# Designing a minibinder against a tail assembly protein

A glycine lies within one helix of the target, a tail assembly protein, leaving an opening among hydrophobic side chains. An 88-residue minibinder meets this site through its helices 3 and 4.

Target sequence: MSVVVIQSNNIIPIDFGQFELQFQISDDNLVKREEHLNAVMDVGDKAKELKDSESLPLVKEVCQKAFDDLFGPEAFEKVYALSGNSAMETASMLLQALNGVIIEYRKRVEASNDSFTKYLK

Starting binder: MKETLKAGLKDIEDDEDMKEIFEKFLKEVEEREDYDEQSLVNIAIELFQKDPKAKSPGRRFSNMIYFIKIIQKYLDEEAEEDKKKRKR

Co-folded model of the target and the binder:
């Protein structure tokens, strides 16, 4: 009796309304997601005591690095334009995306484990 | 789930800005019965983004991140309790 190997869906789509970005599930991208989330949090710590003229460029920069690294070289430009050139709105969308992909990834992993365990009785 | 979220008020009770927004979040959640985890995070982000009492963009950003950490913490704890139930 042969063993069947099934390839899992390794893409999580992120719907921005007017366009979609795709998060590829890979070890490298899961690590990059965590690193960018940490970088965003570090900017958050710095920004709370800064003037708007200082905090907005920092927020914009960290969002650009995250979007372009995870989703490709035009990703930030698309999201920033969608937001009306708002660093804060772009940051909101980035955080929703980064948290959404890890929540969906965990759901897919748990669903797979539960199904497998259930059938091994 | 509501009990896990209400416990979050303990973690922020010393922060008046965070407490006020978290109470608005709890009201929103209590008025709806069907929430998934992503919806909870998204609602929290929206409330902080729309806060009319915003002191500065940097302060609002910092508060939003901290609140997301609190929500994620309680969702992770709830998942941990579910795993313990299955182990028994």
């Amino acid at each position: 009796m042969s063993v069947v190997v099934i390839q899992s869906n390794n893409i999580i789509p992120i719907d921005f309304g007017q366009f979609e970005l795709q998060f590829q599930i890979s070890d490298d991208n899961l690590v990059k997601r965590e690193e960018h989330l940490n970088a965003v949090m570090d900017v958050g710590d710095k920004a709370k005591e800064l003037k708007d003229s200082e905090s907005l460029p920092l927020v914009k920069e960290v969002c650009q690095k995250a979007f372009d690294d995870l989703f490709g070289p035009e990703a930030f430009e698309k999201v920033y334009a969608l937001s009306g050139n708002s660093a804060m709105e772009t940051a909101s969308m980035l955080l929703q995306a980064l948290n959404g992909v890890i929540i969906e990834y965990r759901k897919r992993v748990e669903a797979s484990n539960d199904s497998f365990t259930k059938y091994l009785k | 789930m509501k009990e896990t979220l209400k416990a979050g008020l303990k973690d922020i009770e010393d922060d008046e800005d965070m407490k006020e927004i978290f109470e608005k979040f709890l009201k929103e959640v209590e008025e709806r019965e069907d929430y998934d985890e992503q919806s909870l995070v998204n609602i929290a982000i929206e409330l902080f983004q729309k806060d009319p009492k915003a002191k500065s963009p940097g302060r609002r950003f910092s508060n939003m991140i901290y609140f997301i950490k609190i929500i994620q913490k309680y969702l992770d704890e709830e998942a941990e309790e579910d795993k313990k139930k299955r182990k028994r």

Every structure and binding effect here is computed, and however reasonable it looks, none has been measured. Each variant is compared with the parent sequence, the best design up to that point. All substitutions are in the binder.

## 1. Position 79

A to E at position 79 scores level with the parent sequence, which stays. Neither side chain makes lasting contact with the target from this spot on helix 4.

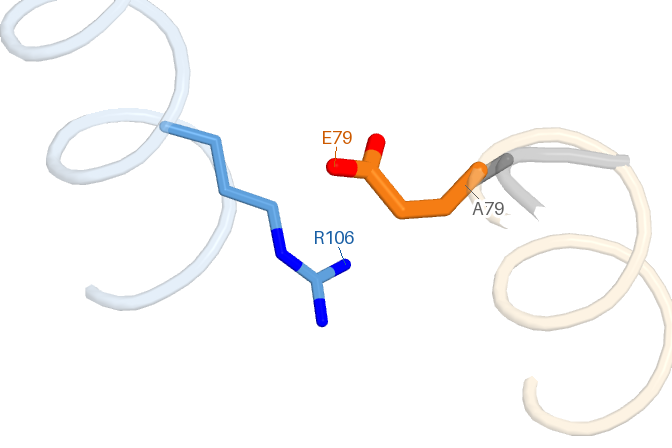
A to E at position 79 near target R106, with the old binder laid onto the new pose, the old side chain gray, the new one orange and target residues blue. Only one of the repeated predictions is pictured each time, with dashes for its possible hydrogen bonds; a bond that most other predictions lack is treated as absent in the text.

## 2. Position 45

With I to E at position 45, the modelled interaction gets weaker. The isoleucine, on helix 3, rests against target L95 and Q96, while the variant cannot be placed reliably. A charge is probably costly beside the target's leucine, so I45 stays.

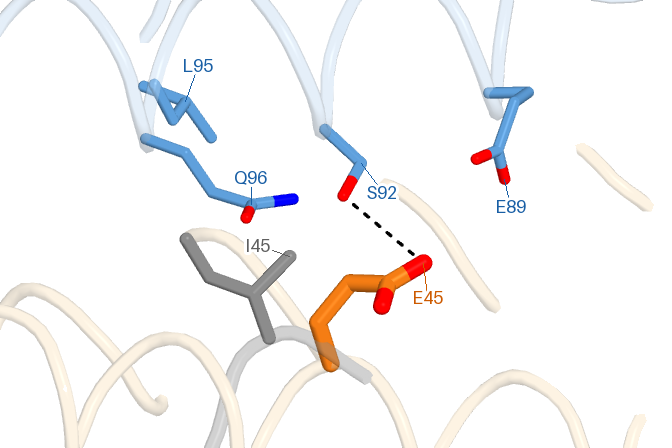
I to E at position 45, with target E89, S92, L95 and Q96.

## 3. Positions 49 and 68

Q to L at position 49 and I to N at position 68 leave predicted binding about the same. On helix 3, the leucine settles against target M88, which glutamine only grazed. On helix 4, the asparagine replaces light contact with target L95 and N99 by a hydrogen bond to N99. These contacts bring no net gain, and neither substitution is kept.

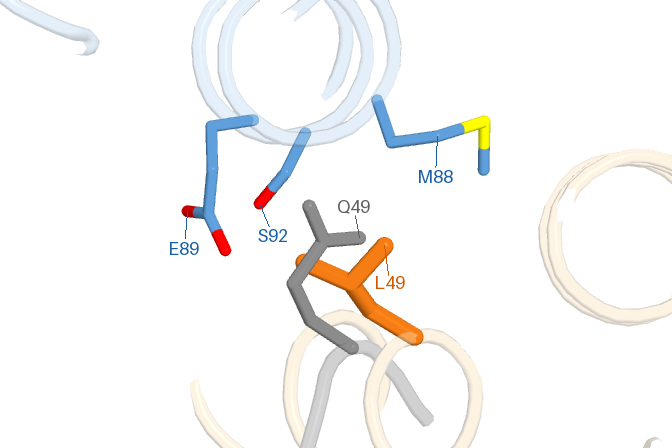
Q to L at position 49, with target M88, E89 and S92.

## 4. Positions 49 and 72

Q to I at position 49 with Q to V at position 72 scores below the parent sequence. The glutamines lightly touch the target, the first at M88, E89 and S92, the second at N99. The variant's pose is uncertain, and it is dropped. Beta-branched residues suit helices less well, which may contribute.

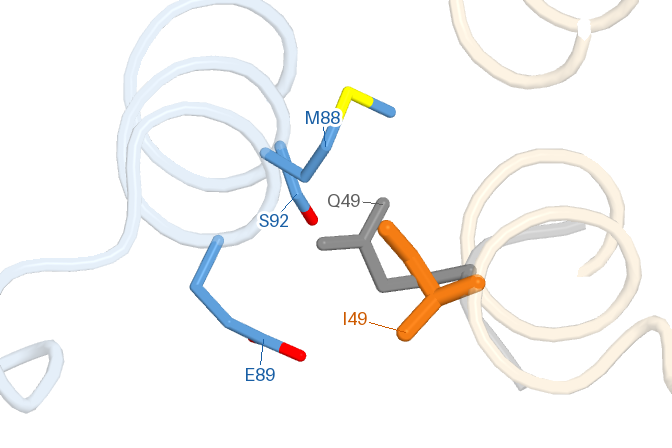
Q to I at position 49, with target M88, E89 and S92.

## 5. Position 59

R to K at position 59 makes no appreciable difference to the prediction and is not kept. The arginine, on helix 4, only brushes target A47 and K48, so little seems lost when lysine makes no lasting contact.

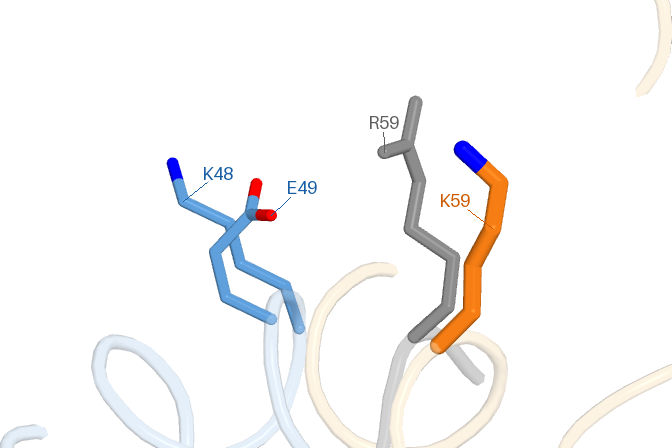
R to K at position 59, with target K48 and E49.

## 6. Position 38

Q to T at position 38 scores about even, so the glutamine stays. From helix 3, both residues skim target G100 and I103, and threonine also grazes N99.

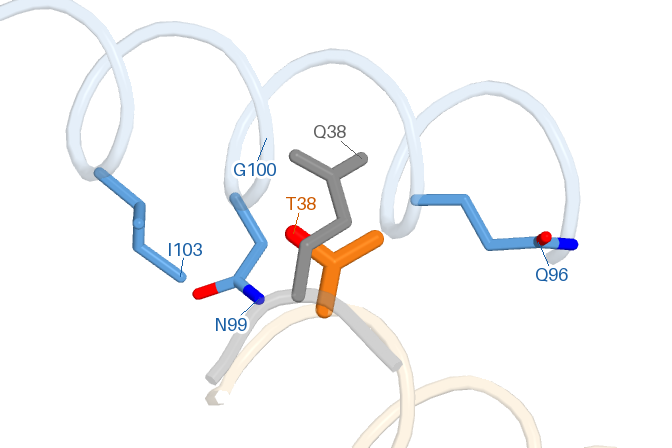
Q to T at position 38, with target Q96, N99, G100 and I103.

## 7. Position 71

I to F at position 71 is predicted to bind better and gives the new parent sequence. Isoleucine makes no stable contact from here on helix 4, whereas the larger ring reaches target I103, plausibly burying more hydrophobic surface. Binder Q38 also gains hydrogen bonds to the target backbone at Q96 and G100, and binder Q72 meets target L37.

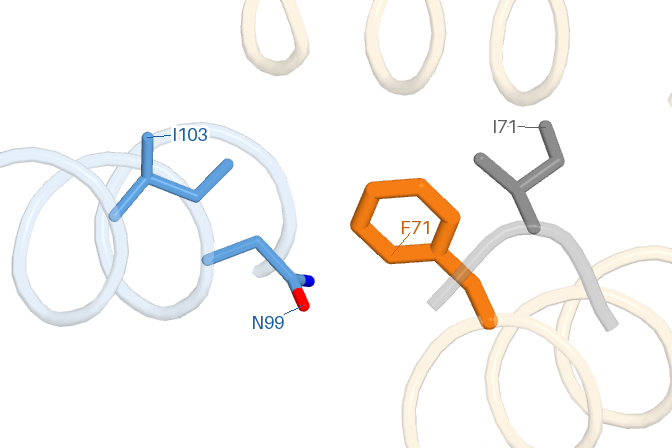
I to F at position 71, with target N99 and I103.

## 8. Positions 64 and 75

M to Q at position 64 with L to I at position 75 scores far below the parent sequence and is discarded. Both lie on helix 4, where M64 covers target L95, and L75 contacts target I103 and bonds through its backbone to R106. No dependable pose emerges for the variant. Added polarity or altered branching could each disturb hydrophobic contact.

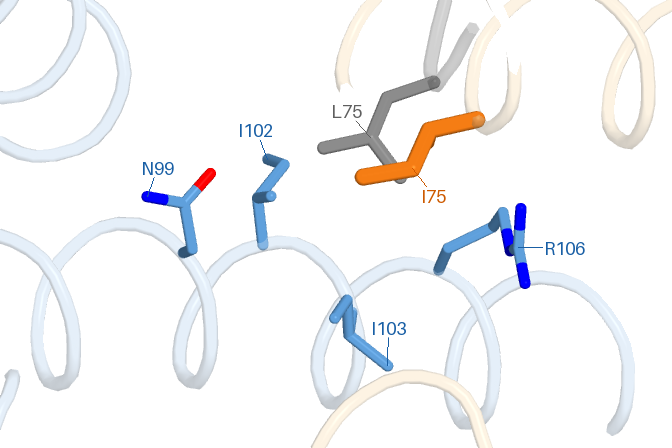
L to I at position 75, with target N99, I102, I103 and R106.

## 9. Positions 45 and 86

The modelled interaction gets much weaker with I to K at position 45 and R to K at position 86, and both are dropped. I45 lies against target S92, L95 and Q96, and R86, late in helix 4, against target N113. The variant's placement is unreliable. Given the earlier glutamate result, a charge at 45 is the likelier cause.

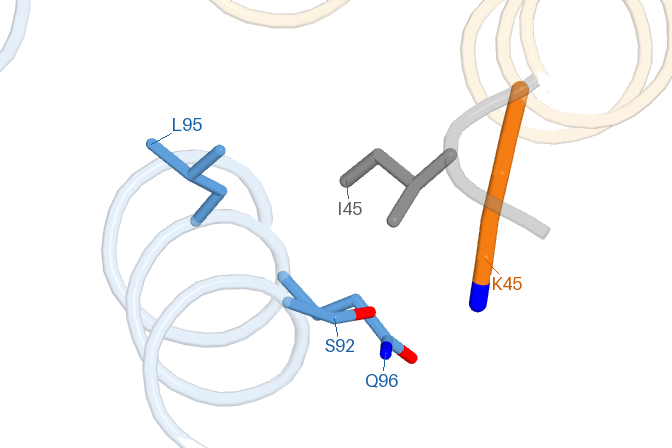
I to K at position 45, with target S92, L95 and Q96.

## 10. Position 62

S to A at position 62 is predicted to bind worse, so serine remains. Alanine preserves this helix 4 contact with target K48 but cannot make serine's hydrogen bond to the backbone of target G44. Losing that bond with no added surface in return may explain the decline.

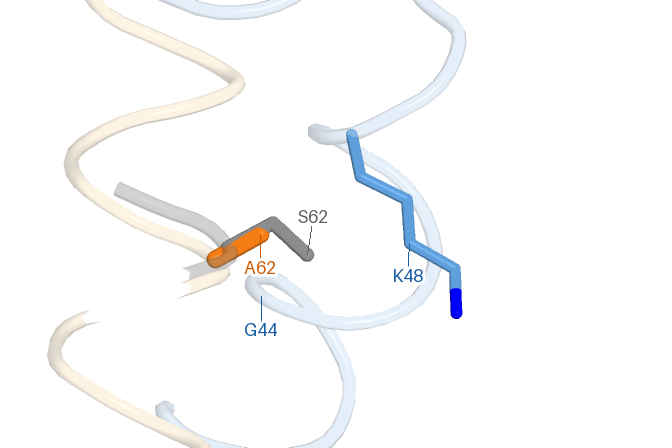
S to A at position 62, with target G44 and K48.

## 11. Positions 37 and 68

E to L at position 37 with I to T at position 68 scores far above the parent sequence, and both carry forward. On helix 3, the leucine touches target I103 less than glutamate did. The threonine trades firm contact with target L95 for glancing ones with L37, M41, L95 and N99.

Binder E46 and Q49 now engage target S92, although E46 nears the like-charged target E89 and binder S62 loses its hydrogen bond. The contacts do not explain so large a gain, and neither substitution can be credited alone.

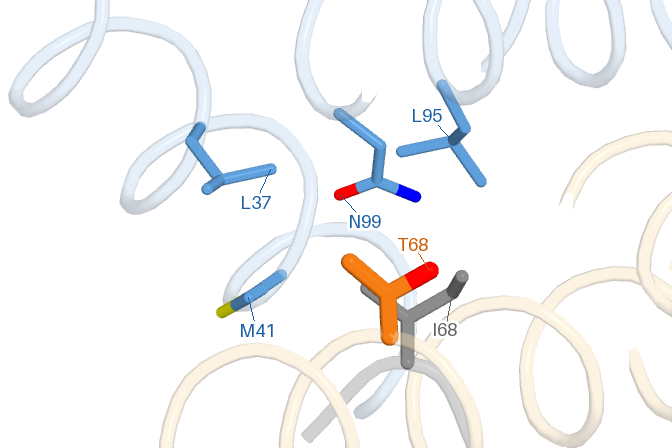
I to T at position 68, with target L37, M41, L95 and N99.

## 12. Position 61

With F to H at position 61, predicted binding is far worse. The phenylalanine, on helix 4, fills a pocket formed by target V40, V43, G44, V59, M88 and A91, while the histidine variant has no trustworthy pose. A smaller, polar ring probably suits this hydrophobic hollow poorly, and F61 stays.

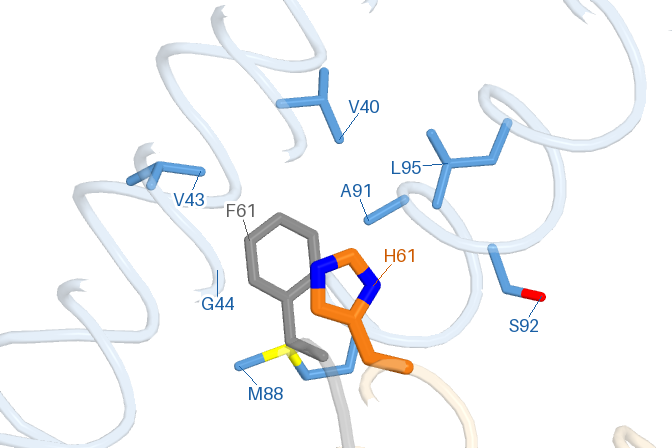
F to H at position 61, with target V40, V43, G44, M88, A91, S92 and L95.

## 13. Positions 57 and 62

P to K at position 57 and S to Y at position 62 make the modelled interaction stronger, and both join the parent sequence. Near the start of helix 4, lysine retains proline's contacts with target D52, L56 and M88. It adds a backbone hydrogen bond to D52, plausibly through the amide hydrogen that proline lacks.

Tyrosine covers target G44 as well as K48, and the salt bridge to target R106 passes from binder D76 to D82. Either substitution could supply the gain.

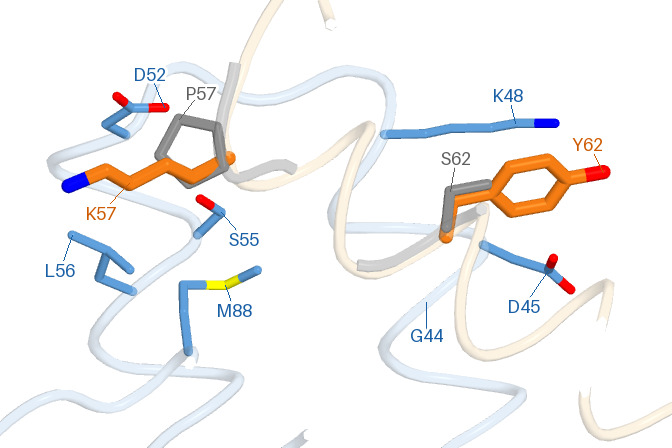
P to K at position 57 and S to Y at position 62, with target G44, D45, K48, D52, S55, L56 and M88.

## 14. Position 62

Y to H at position 62 scores below the parent sequence, so tyrosine stays. Both rings contact target G44 and K48, leaving the difference unexplained by contacts alone. The larger ring may better cover the glycine and the lysine's hydrocarbon stem.

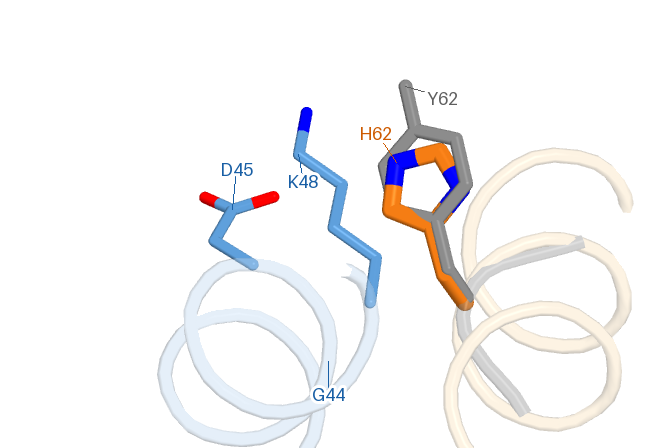
Y to H at position 62, with target G44, D45 and K48.

## 15. Position 59

R to K at position 59, on the current parent sequence, leaves the prediction essentially unchanged and is not adopted. Arginine now sits near the like-charged target K48, while lysine, also positive, just grazes A47 and K48.

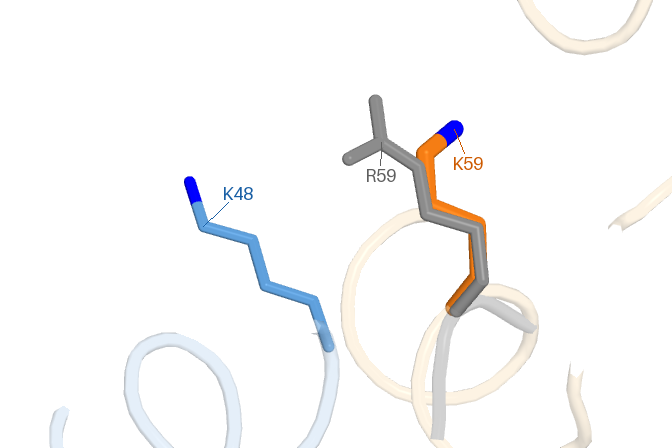
R to K at position 59, with target K48.

## 16. Positions 59 and 86

R to K at both positions 59 and 86 scores on a par with the parent sequence, which stands. K59 barely reaches target K48. K86 replaces a faint contact with target N113 by a salt bridge to D114, while binder D82 loses its bridge to target R106. This tolerance at 86 further implicates position 45 in variant 9.

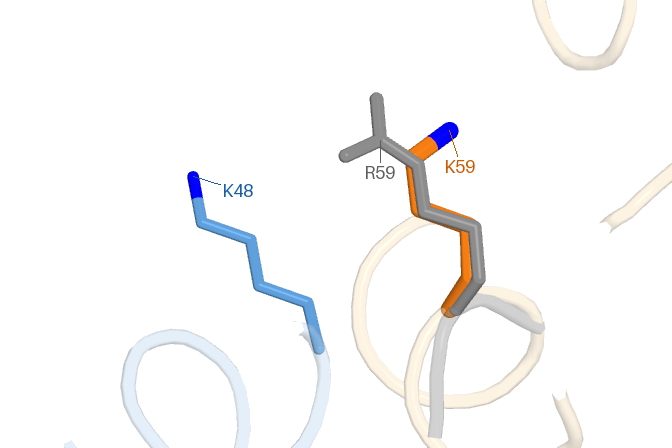
R to K at position 59, with target K48.

## 17. Positions 4 and 49

T to I at position 4 with Q to L at position 49 is predicted to bind worse and is set aside. Position 4, on helix 1, makes no lasting target contact either way. Leucine keeps contact with target M88, E89 and S92 but loses glutamine's hydrogen bond to E89, which may outweigh bonds gained elsewhere. Q49 lacked that bond when leucine was tolerated in variant 3, though an effect from position 4 remains possible.

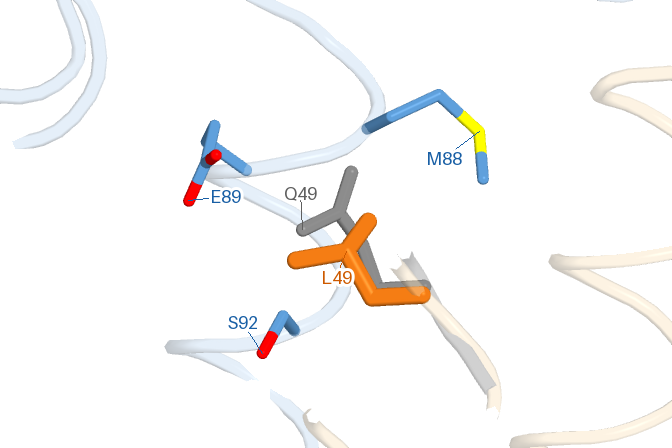
Q to L at position 49, with target M88, E89 and S92.

## 18. Position 65

I to L at position 65 leaves the modelled interaction about as strong, and isoleucine is retained. Both contact target V40, M41 and L95 from helix 4, suggesting that this patch accepts either branching pattern.

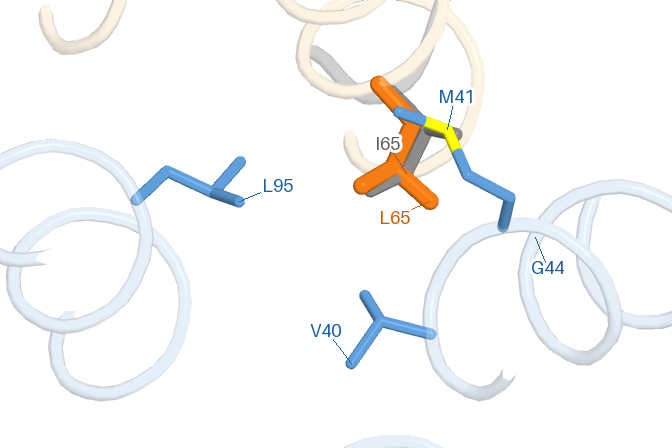
I to L at position 65, with target V40, M41, G44 and L95.

## 19. Positions 42 and 46

N to T at position 42 with E to S at position 46, both on helix 3, scores below the parent sequence and is dropped. Threonine keeps asparagine's contact with target Q96. Serine removes the like-charge pairing with target E89 but loses the hydrogen bond to S92. Binder Q49 also loses its bond to E89, and binder I65 its contact with L95. These losses may outweigh the relief and the contacts gained elsewhere.

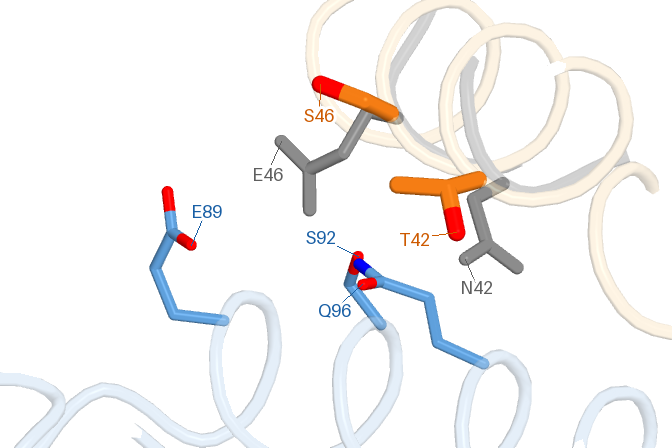
N to T at position 42 and E to S at position 46, with target E89, S92 and Q96.

## The resulting design

The best design is variant 13, which scores far above the start and has a confidently modelled interface. It carries E to L at position 37, P to K at position 57, S to Y at position 62, I to T at position 68 and I to F at position 71.

Final binder: MKETLKAGLKDIEDDEDMKEIFEKFLKEVEEREDYDLQSLVNIAIELFQKDPKAKSKGRRFYNMIYFTKIFQKYLDEEAEEDKKKRKR

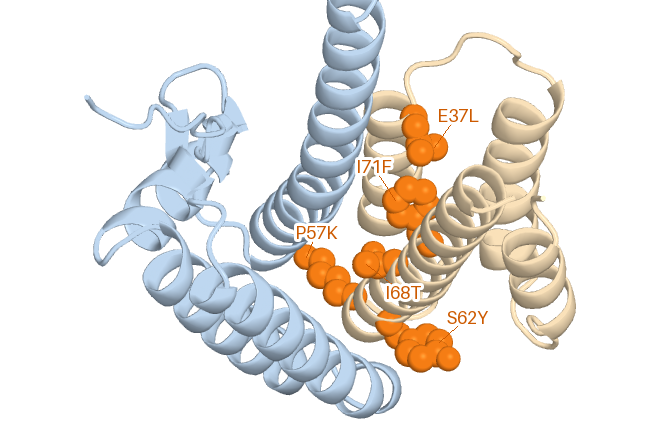
The final complex, with the target pale blue, the binder pale orange and side chains that differ from the start as orange spheres.

## What this target wants from a binder

The predictions favor a hydrophobic center: binder F61 in the pocket by target G44, I45 against target L95, and isoleucine or leucine at 65 against target V40 and M41. They also favor phenylalanine at 71, reaching target I103, and tyrosine over histidine at 62. Binder L37 with T68, and K57 with Y62, improve the prediction as pairs.

At the edge, the models favor keeping binder E46 and Q49, which hydrogen-bond to target S92 and E89, along with N42, M64 and L75, though the evidence comes from paired substitutions. Positions 38, 59, 79 and 86 tolerate the replacements tried. The predictions argue against a charge at 45, histidine at 61 and alanine at 62.